Nanobody edits against a DUF167 domain-containing protein from Saganbacteria

Target sequence: MASKSGLKSNNFMTEILVEIRVVLNADHNELKGSRLYLASPEHNNQTNEILIDLMAEHYNVKKNKIKIMKGLNSLQKTIKII

Starting nanobody: QVQLVESGGGLVQAGGSLRLSCAASGSVSNILAMGWYRQAPGKQRELVAAIKILGQIGYADSVKGRFTLSRDNAKNTVYLQMNSLKPEDTAVYYCNVRKAEQYWGQGTQVTVSS

Predicted structure:
């Protein structure tokens, strides 16, 4: 949990990371807390695109401010919000 | 659309302590980070301490071990406990909330006398 990044790092306030767990086979697509519920039965590139859209809407930022940093092909993802 | 109310500043002797509070209200959902900056006369505003949405806390090197930032998520409030204060900590302290944009408090003066 604890990051080594301190305030010496010029990116502390521009490197906002959130952890997202994807839950497949949901009734509908929904970002709720740290969970991304997807109706899809499997994870693929389309589900990553949906994640980016939902997160951008949730945080009221442009899509290009949302980057998947870790877990591109995993249900557990680390997302950067610029 | 976010309002910030700071409190807790004042005059204190070197070695003393102060606790700053900053309460956020208005559109307070999805705050990505909250924290404190300070600006001394003739100097640039500098980040002192901040807490990110996942709970990661960062401190300026000059305050590590002396200042402790905490957050009450239910109240959208951050606290800065400032111990072992030094004259060089004298500054106006500003609360900052980061969402898509940054929001600033009006500042609270901290003055540390030798």
């Amino acid at each position: 949990m604890a990051s080594k990044s301190g305030l010496k790092s010029n990116n502390f306030m521009t490197e906002i990371l959130v952890e997202i767990r994807v839950v497949l086979n949901a009734d509908h697509n929904e970002l709720k807390g740290s969970r991304l519920y997807l109706a899809s039965p499997e994870h693929n590139n389309q589900t990553n695109e949906i994640l980016i859209d939902l997160m951008a809407e949730h945080y009221n930022v442009k899509k290009n401010k949302i980057k998947i940093m870790k877990g591109l092909n995993s249900l557990q993802k680390t997302i950067k919000i610029i | 659309q976010v309002q910030l109310v700071e409190s807790g500043g004042g005059l204190v002797q070197a070695g003393g302590s102060l606790r700053l509070s900053c309460a956020a209200s208005g559109s307070v959902s999805n705050i990505l980070a909250m924290g404190w900056y300070r600006q001394a006369p003739g100097k640039q505003r500098e980040l002192v301490a901040a807490i990110k949405i996942l709970g990661q806390i960062g401190y300026a090197d000059s305050v590590k071990g002396r200042f402790t930032l905490s957050r009450d998520n239910a109240k959208n409030t951050v606290y800065l406990q400032m111990n072992s204060l030094k004259p060089e900590d004298t500054a106006v302290y500003y609360c900052n909330v980061r969402k898509a944009e940054q929001y600033w408090g009006q500042g609270t003066q901290v003055t540390v006398s030798s």

The site combines helical target residues (Phe12, Met13, His58 and Tyr59), a strand running from Ile16 to Glu19, and the chain's end at Ile81 and Ile82. All structures and outcomes here are computed, with each effect judged by comparing modelled interfaces rather than by measurement. Numbering runs sequentially along each chain, without an antibody scheme.

In the starting nanobody, CDR1 places Asn30 against target His58, Leu32 among Ile16, Tyr59 and Ile81, and Ala33 against Met13. Binder Leu47, Ala50 and Lys52 surround target Phe12, while binder Leu54 lies along the strand and Arg98 reaches from CDR3 to the target's backbone. Each mutant is made from, and compared with, the best design so far, called the incumbent.

The first mutant combines N30R and A100L, and is expected to reduce affinity sharply. Binder Asn30 hydrogen-bonds to both the side chain and backbone of target His58, whereas Ala100 only grazes Tyr59, Asn60 and Val61. The mutant has no reliable placement to inspect. Arginine may be too long to reproduce the asparagine's bonds, but either edit could be responsible.

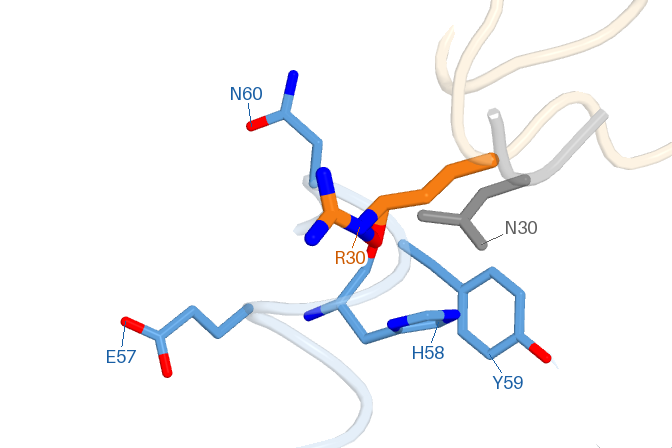
N30R beside target His58, Tyr59 and Asn60, with the old side chain in gray, the new one in orange and target residues in blue. Here and below, any dashes link polar atoms that lie close in one sampled model; only those that persist from model to model count as bonds in the text.

A100D is predicted to be harmless. The aspartate turns a glancing CDR3 contact into a hydrogen bond with target Asn60, and binder Tyr37 picks up Met13. The new bond may only repay the cost of taking water away from a carboxylate. The edit is not kept.

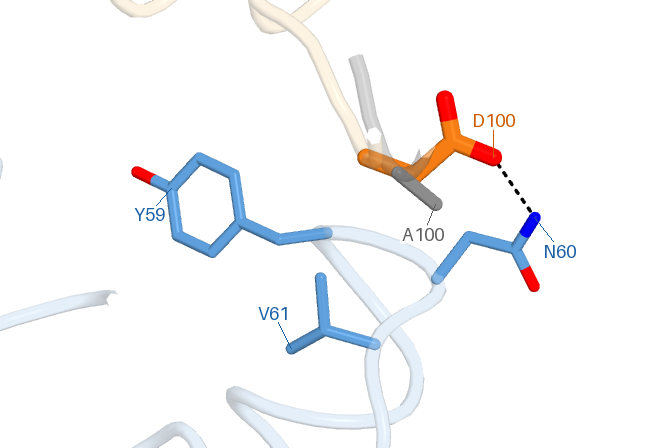
A100D with target Tyr59, Asn60 and Val61.

Q56E, in CDR2, brings a predicted gain. Where the glutamine only brushes target Phe12, the glutamate rests against it, and binder Ala50 also reaches Met13. The two side chains are nearly the same size, so the benefit plausibly comes from closer seating against this hydrophobic helix. This mutant becomes the incumbent.

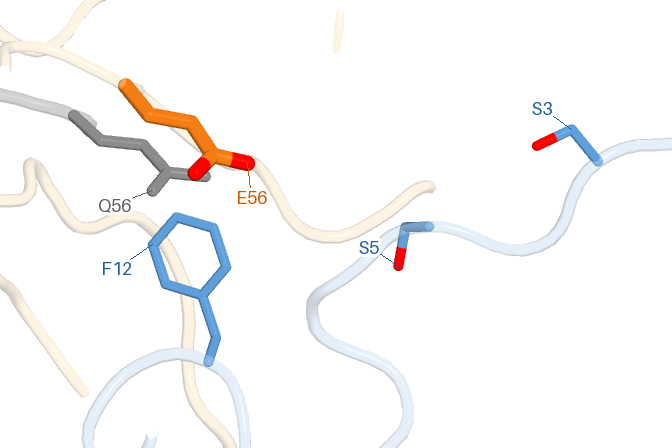
Q56E with target Ser3, Ser5 and Phe12.

With L32D comes a large predicted loss. Binder Leu32 fills a hydrophobic patch formed by target Ile16, Tyr59 and Ile81, and with aspartate there the complex cannot be modelled with confidence. A short, charged side chain probably both underfills the patch and pays heavily for burial.

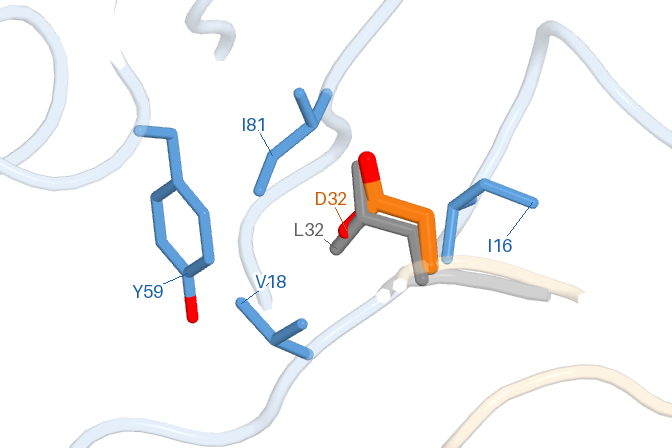
L32D, laid onto the earlier design's pose, with target Ile16, Val18, Tyr59 and Ile81.

G35A is expected to leave affinity about where it is. The added methyl group meets target Met13, which the glycine hardly reaches, but binder Ala50 loses its own contact with that methionine. One small contact seems to replace another, and the incumbent stands.

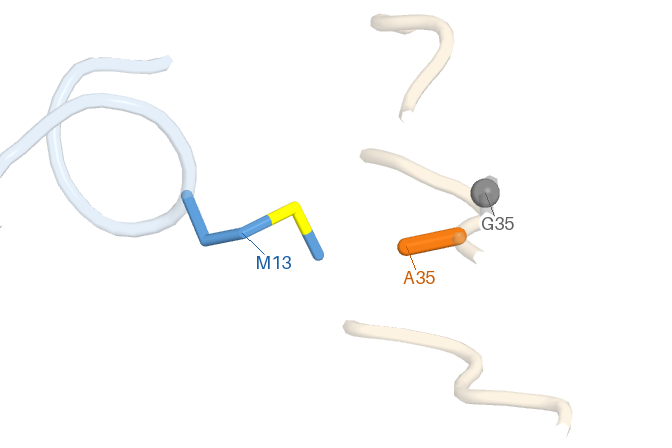
G35A with target Met13.

Together, L32M and R98L are predicted to be very harmful, and they leave the binding mode uncertain. Methionine keeps binder position 32 hydrophobic but changes its shape. Leucine at 98 cannot make the arginine's side-chain hydrogen bonds to the backbone of target Met13 and Ile82. That is a plausible cause, though the two edits cannot be separated here.

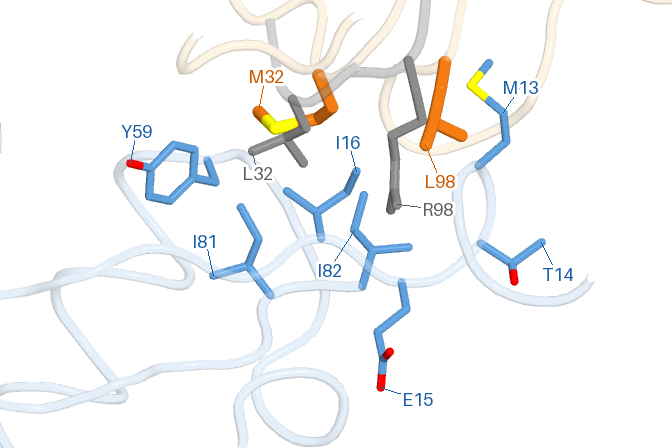
R98L and L32M with target Met13, Ile16, Tyr59, Ile81 and Ile82.

The CDR2 pair K52H and L54Q is expected to enhance affinity greatly. Binder His52 keeps the lysine's hydrogen bond to the backbone of target Phe12 and its contacts with Phe12 and Ile16, giving up the bond to Glu15. Gln54 drops the leucine's contact with target Leu17, stays against Val18 and Glu19, and adds a hydrogen bond to the Glu19 backbone. Elsewhere, binder Ile53 gains target Tyr59 and Leu47 leaves Phe12.

An amide suits exposed strand backbone, and histidine is less costly to bury than lysine, so either edit could contribute. Both are carried forward in the new incumbent, whose model also shows a salt bridge between binder Glu56 and target Lys8.

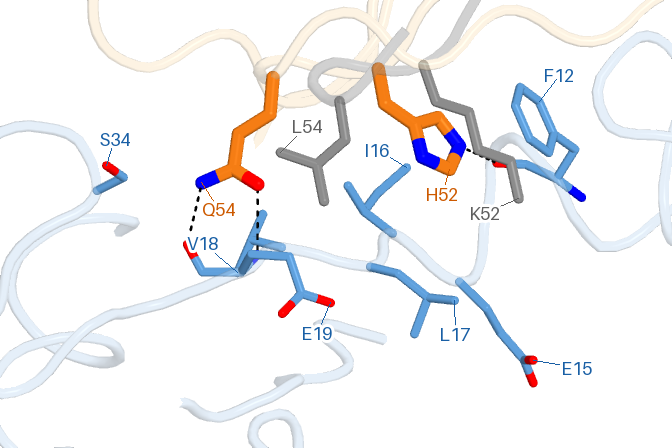
K52H and L54Q with target Phe12 and residues Glu15 to Glu19.

G58D gives a steep predicted loss. The aspartate presses against target Phe12, which the glycine only skims, but the nanobody shifts, separating binder Leu47 from Met13 and Ile53 from target Tyr59. There appears to be too little room here for a charged side chain, and the new contact comes at the expense of the wider fit.

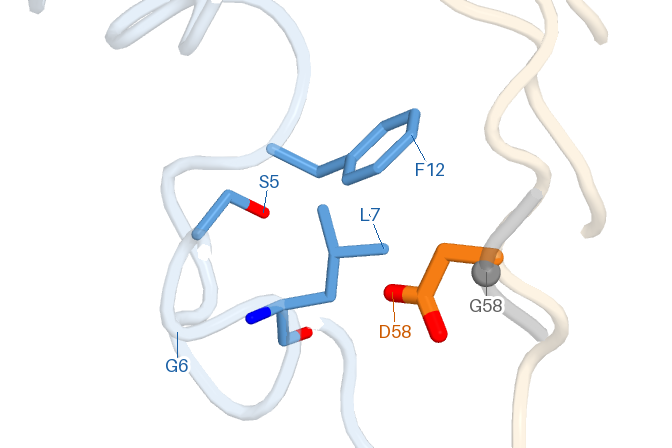
G58D with target Ser5, Gly6, Leu7 and Phe12.

Q54Y is expected to reduce affinity substantially. The tyrosine keeps target Val18, reaches Gly33 and Ser34, and hydrogen-bonds to the Gly33 backbone and to target Tyr59. However, it abandons Glu19 and the backbone bond there. The result suggests that holding the strand is worth more than the bonds a larger ring finds nearby.

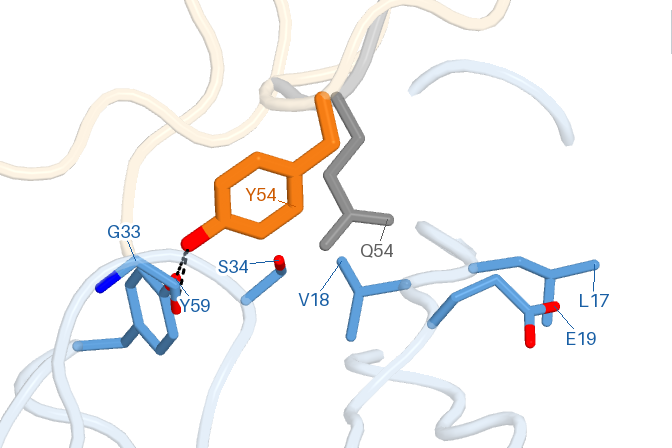
Q54Y with target Val18, Glu19, Gly33, Ser34 and Tyr59.

Combining N30S with Q54N also yields a large predicted loss. Binder Ser30 still touches target Tyr59 but loses the bonds to His58. Asn54, one methylene shorter than glutamine, makes only faint contact with Leu17 and Glu19. Binder Ile53 leaves target Tyr59, while Leu47 regains Phe12. Both replacements are polar yet seem too short for their partners, and their separate costs are unknown.

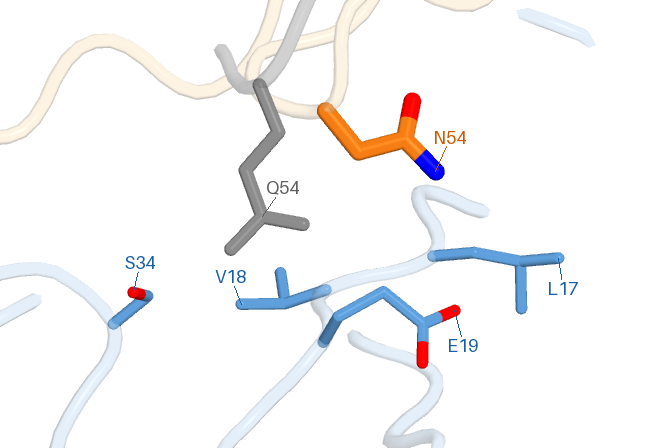
Q54N with target Leu17, Val18, Glu19 and Ser34.

The mutant carrying G35D and Q54I is predicted to bind far more weakly, and no dependable arrangement of the complex emerges. The first edit puts a charge beside target Met13. The second removes the amide that bonds to the Glu19 backbone. Either could be disruptive, and this mutant alone cannot say which.

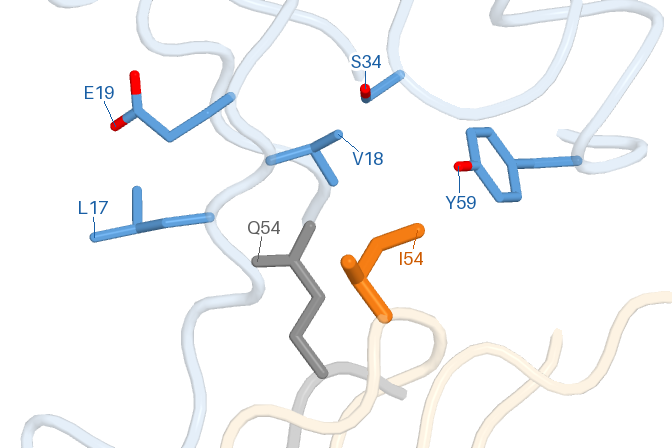
Q54I with target Leu17, Val18, Glu19 and Ser34.

For E56M with R98P, the result is a heavy predicted loss. Binder Met56 stays against target Phe12 but cannot form the salt bridge to Lys8. Pro98 touches Met13 and Ile16, replacing the arginine's hydrogen bonds to the backbone of Met13, Thr14 and Ile82 with nonpolar contact. Binder Asn30 also loses part of its hold on target His58 and its contact with Tyr59, so the disturbance reaches CDR1.

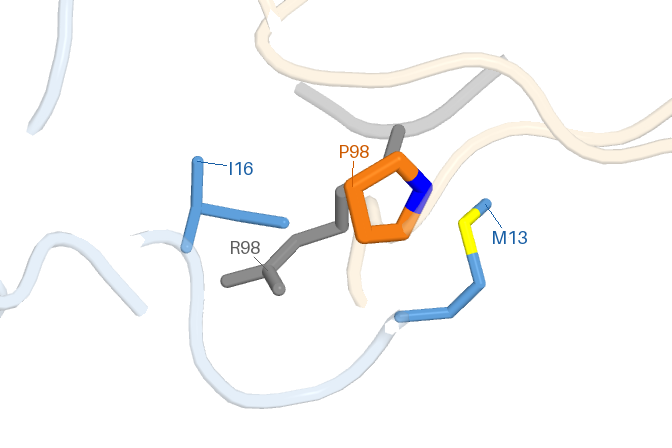
R98P with target Met13 and Ile16, the old binder laid onto the new pose.

G35D alone is predicted to be very harmful. The aspartate finds no lasting partner and the nanobody moves: binder Ala33 and Tyr37 lose target Met13, and Ala50 loses Phe12. New contacts from Leu32 to Ile82 and from Arg98 to Ile16 do not compensate. Since alanine is tolerated here, the pocket around Met13 probably rejects the charge or the extra bulk. This edit could by itself account for the earlier loss with Q54I.

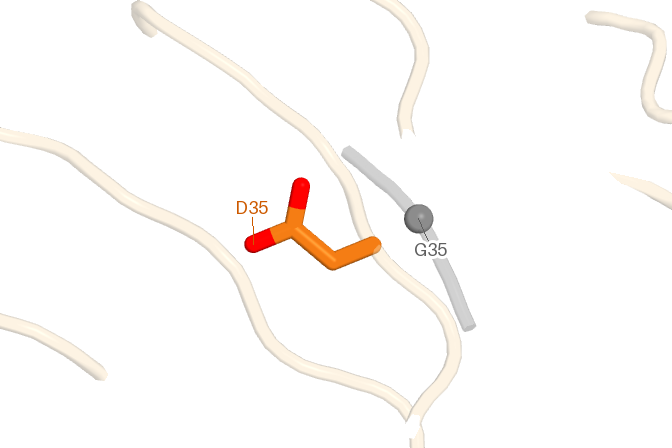
G35D, with no target residue close enough to be drawn.

Y59H, an edit to the binder's own Tyr59, makes no appreciable difference to predicted affinity. Neither ring has a persistent contact with the target. Binder Ile53 does lose target Tyr59, which suggests that this contact is dispensable. The incumbent is retained.

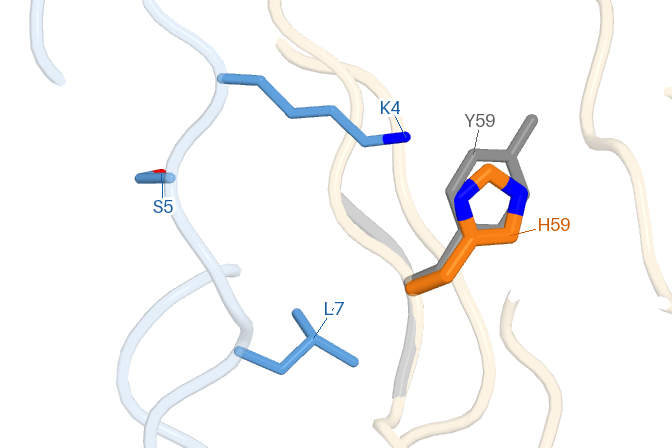
Y59H with target Lys4, Ser5 and Leu7.

L32V and E56Q together are expected to reduce affinity severely. The shorter binder Val32 keeps target Ile16 and Tyr59 but no longer reaches Ile81. Gln56 loses the Lys8 salt bridge and only grazes Phe12 and Leu17. Binder Asn30 loosens from His58, and Ile53 from target Tyr59. Because E56Q reverses an earlier gain, the loss cannot be assigned to valine alone.

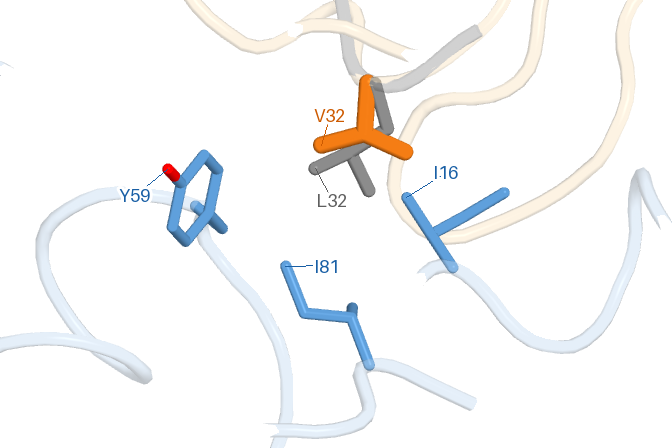
L32V with target Ile16, Tyr59 and Ile81.

A large predicted loss follows Q54W. Like tyrosine, the tryptophan lies against target Val18, Gly33 and Ser34 and gives up Glu19. Two aromatic replacements now point the same way: added surface does not seem to substitute for the glutamine's bond to the strand backbone.

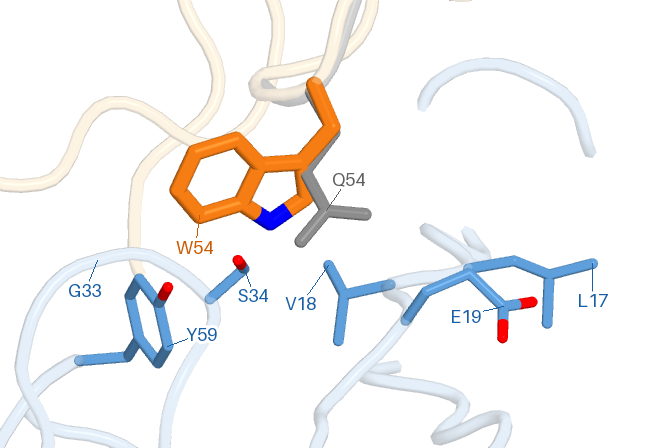
Q54W with target Val18, Glu19, Gly33 and Ser34.

On its own, E56M is predicted to be harmless, and it is not adopted. The methionine forfeits the Lys8 salt bridge but keeps target Phe12 and adds Ser3 and Leu17. Glutamate and methionine both sit firmly against Phe12 while glutamine does not, so that contact may matter more than charge. This result also points to proline as the likely cause of the loss when E56M is paired with R98P.

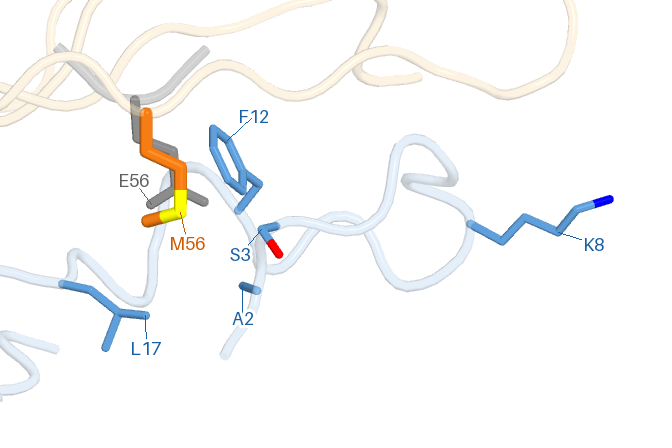
E56M with target Ser3, Lys8, Phe12 and Leu17.

Y59S leaves predicted affinity essentially unchanged. Binder position 59 makes no sustained contact with the target as either tyrosine or serine, consistent with its lying outside the working interface. The incumbent stays.

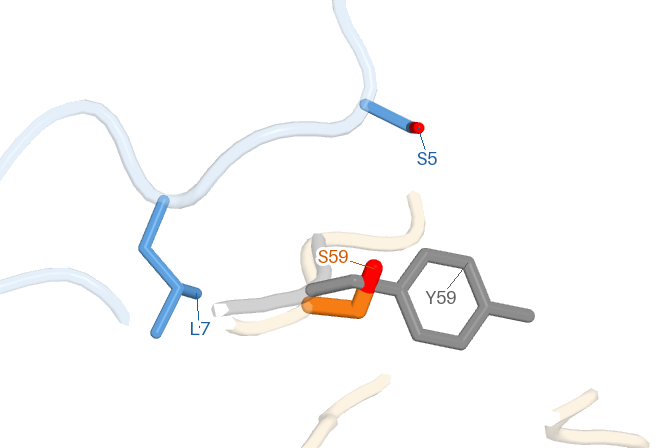
Y59S with target Ser5 and Leu7.

I51W with R98T produces a major predicted loss. Binder position 51 trades a faint contact with target Phe12 for an equally faint one with Leu7. Thr98 touches Ile16 and Ile82 but makes none of the arginine's backbone bonds. The nanobody shifts, and Asn30 releases His58 as new contacts form with target Asn60, Ile82 and Gly6. Losing arginine is a likely cause, although the bulky tryptophan may also distort CDR2.

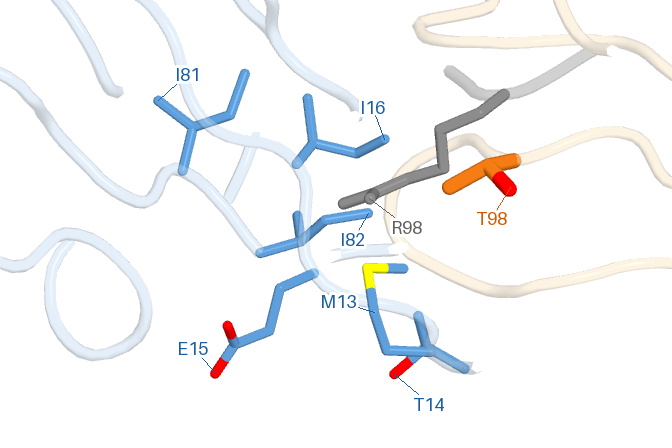
R98T with target Met13, Thr14, Ile16 and Ile82.

The best design overall carries Q56E, K52H and L54Q. Its interface is modelled with confidence, and it is expected to have much higher affinity than the starting nanobody.

Final nanobody: QVQLVESGGGLVQAGGSLRLSCAASGSVSNILAMGWYRQAPGKQRELVAAIHIQGEIGYADSVKGRFTLSRDNAKNTVYLQMNSLKPEDTAVYYCNVRKAEQYWGQGTQVTVSS

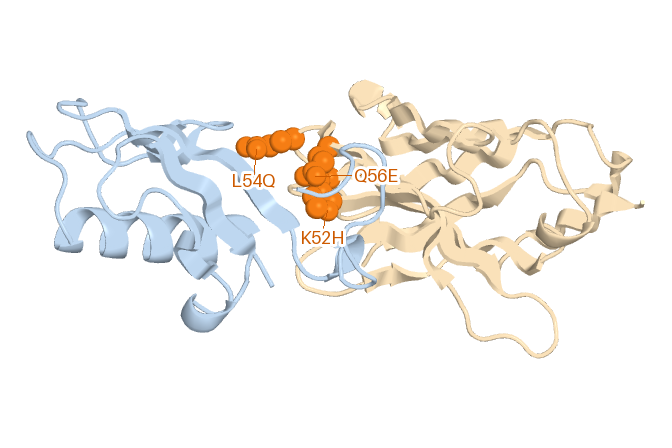
The whole final complex, with the target in pale blue, the binder in pale orange and side chains that differ from the start as orange spheres.

The predictions favor a binder that covers this target's hydrophobic patches and hydrogen-bonds to the backbone around them. Binder position 32 suits leucine against target Ile16, Tyr59 and Ile81. Target Phe12 and Met13 are best enclosed by binder Ala33, Tyr37, Leu47 and Ala50, with glycine or alanine at 35, glycine at 58, and glutamate or methionine at 56. The favored polar anchors are binder His52 to the Phe12 backbone, Gln54 to the Glu19 backbone, Asn30 to His58, and Arg98 to the backbone of Met13, Thr14 and Ile82. Support for Asn30, His52 and Arg98 rests on contacts and paired edits.

The modelled results argue against aspartate at binder positions 32, 35 and 58, aromatic rings at 54, and side chains at 30, 54 or 98 that cannot make the existing hydrogen bonds. Binder positions 59 and 100 tolerate the single edits tried, with no predicted gain.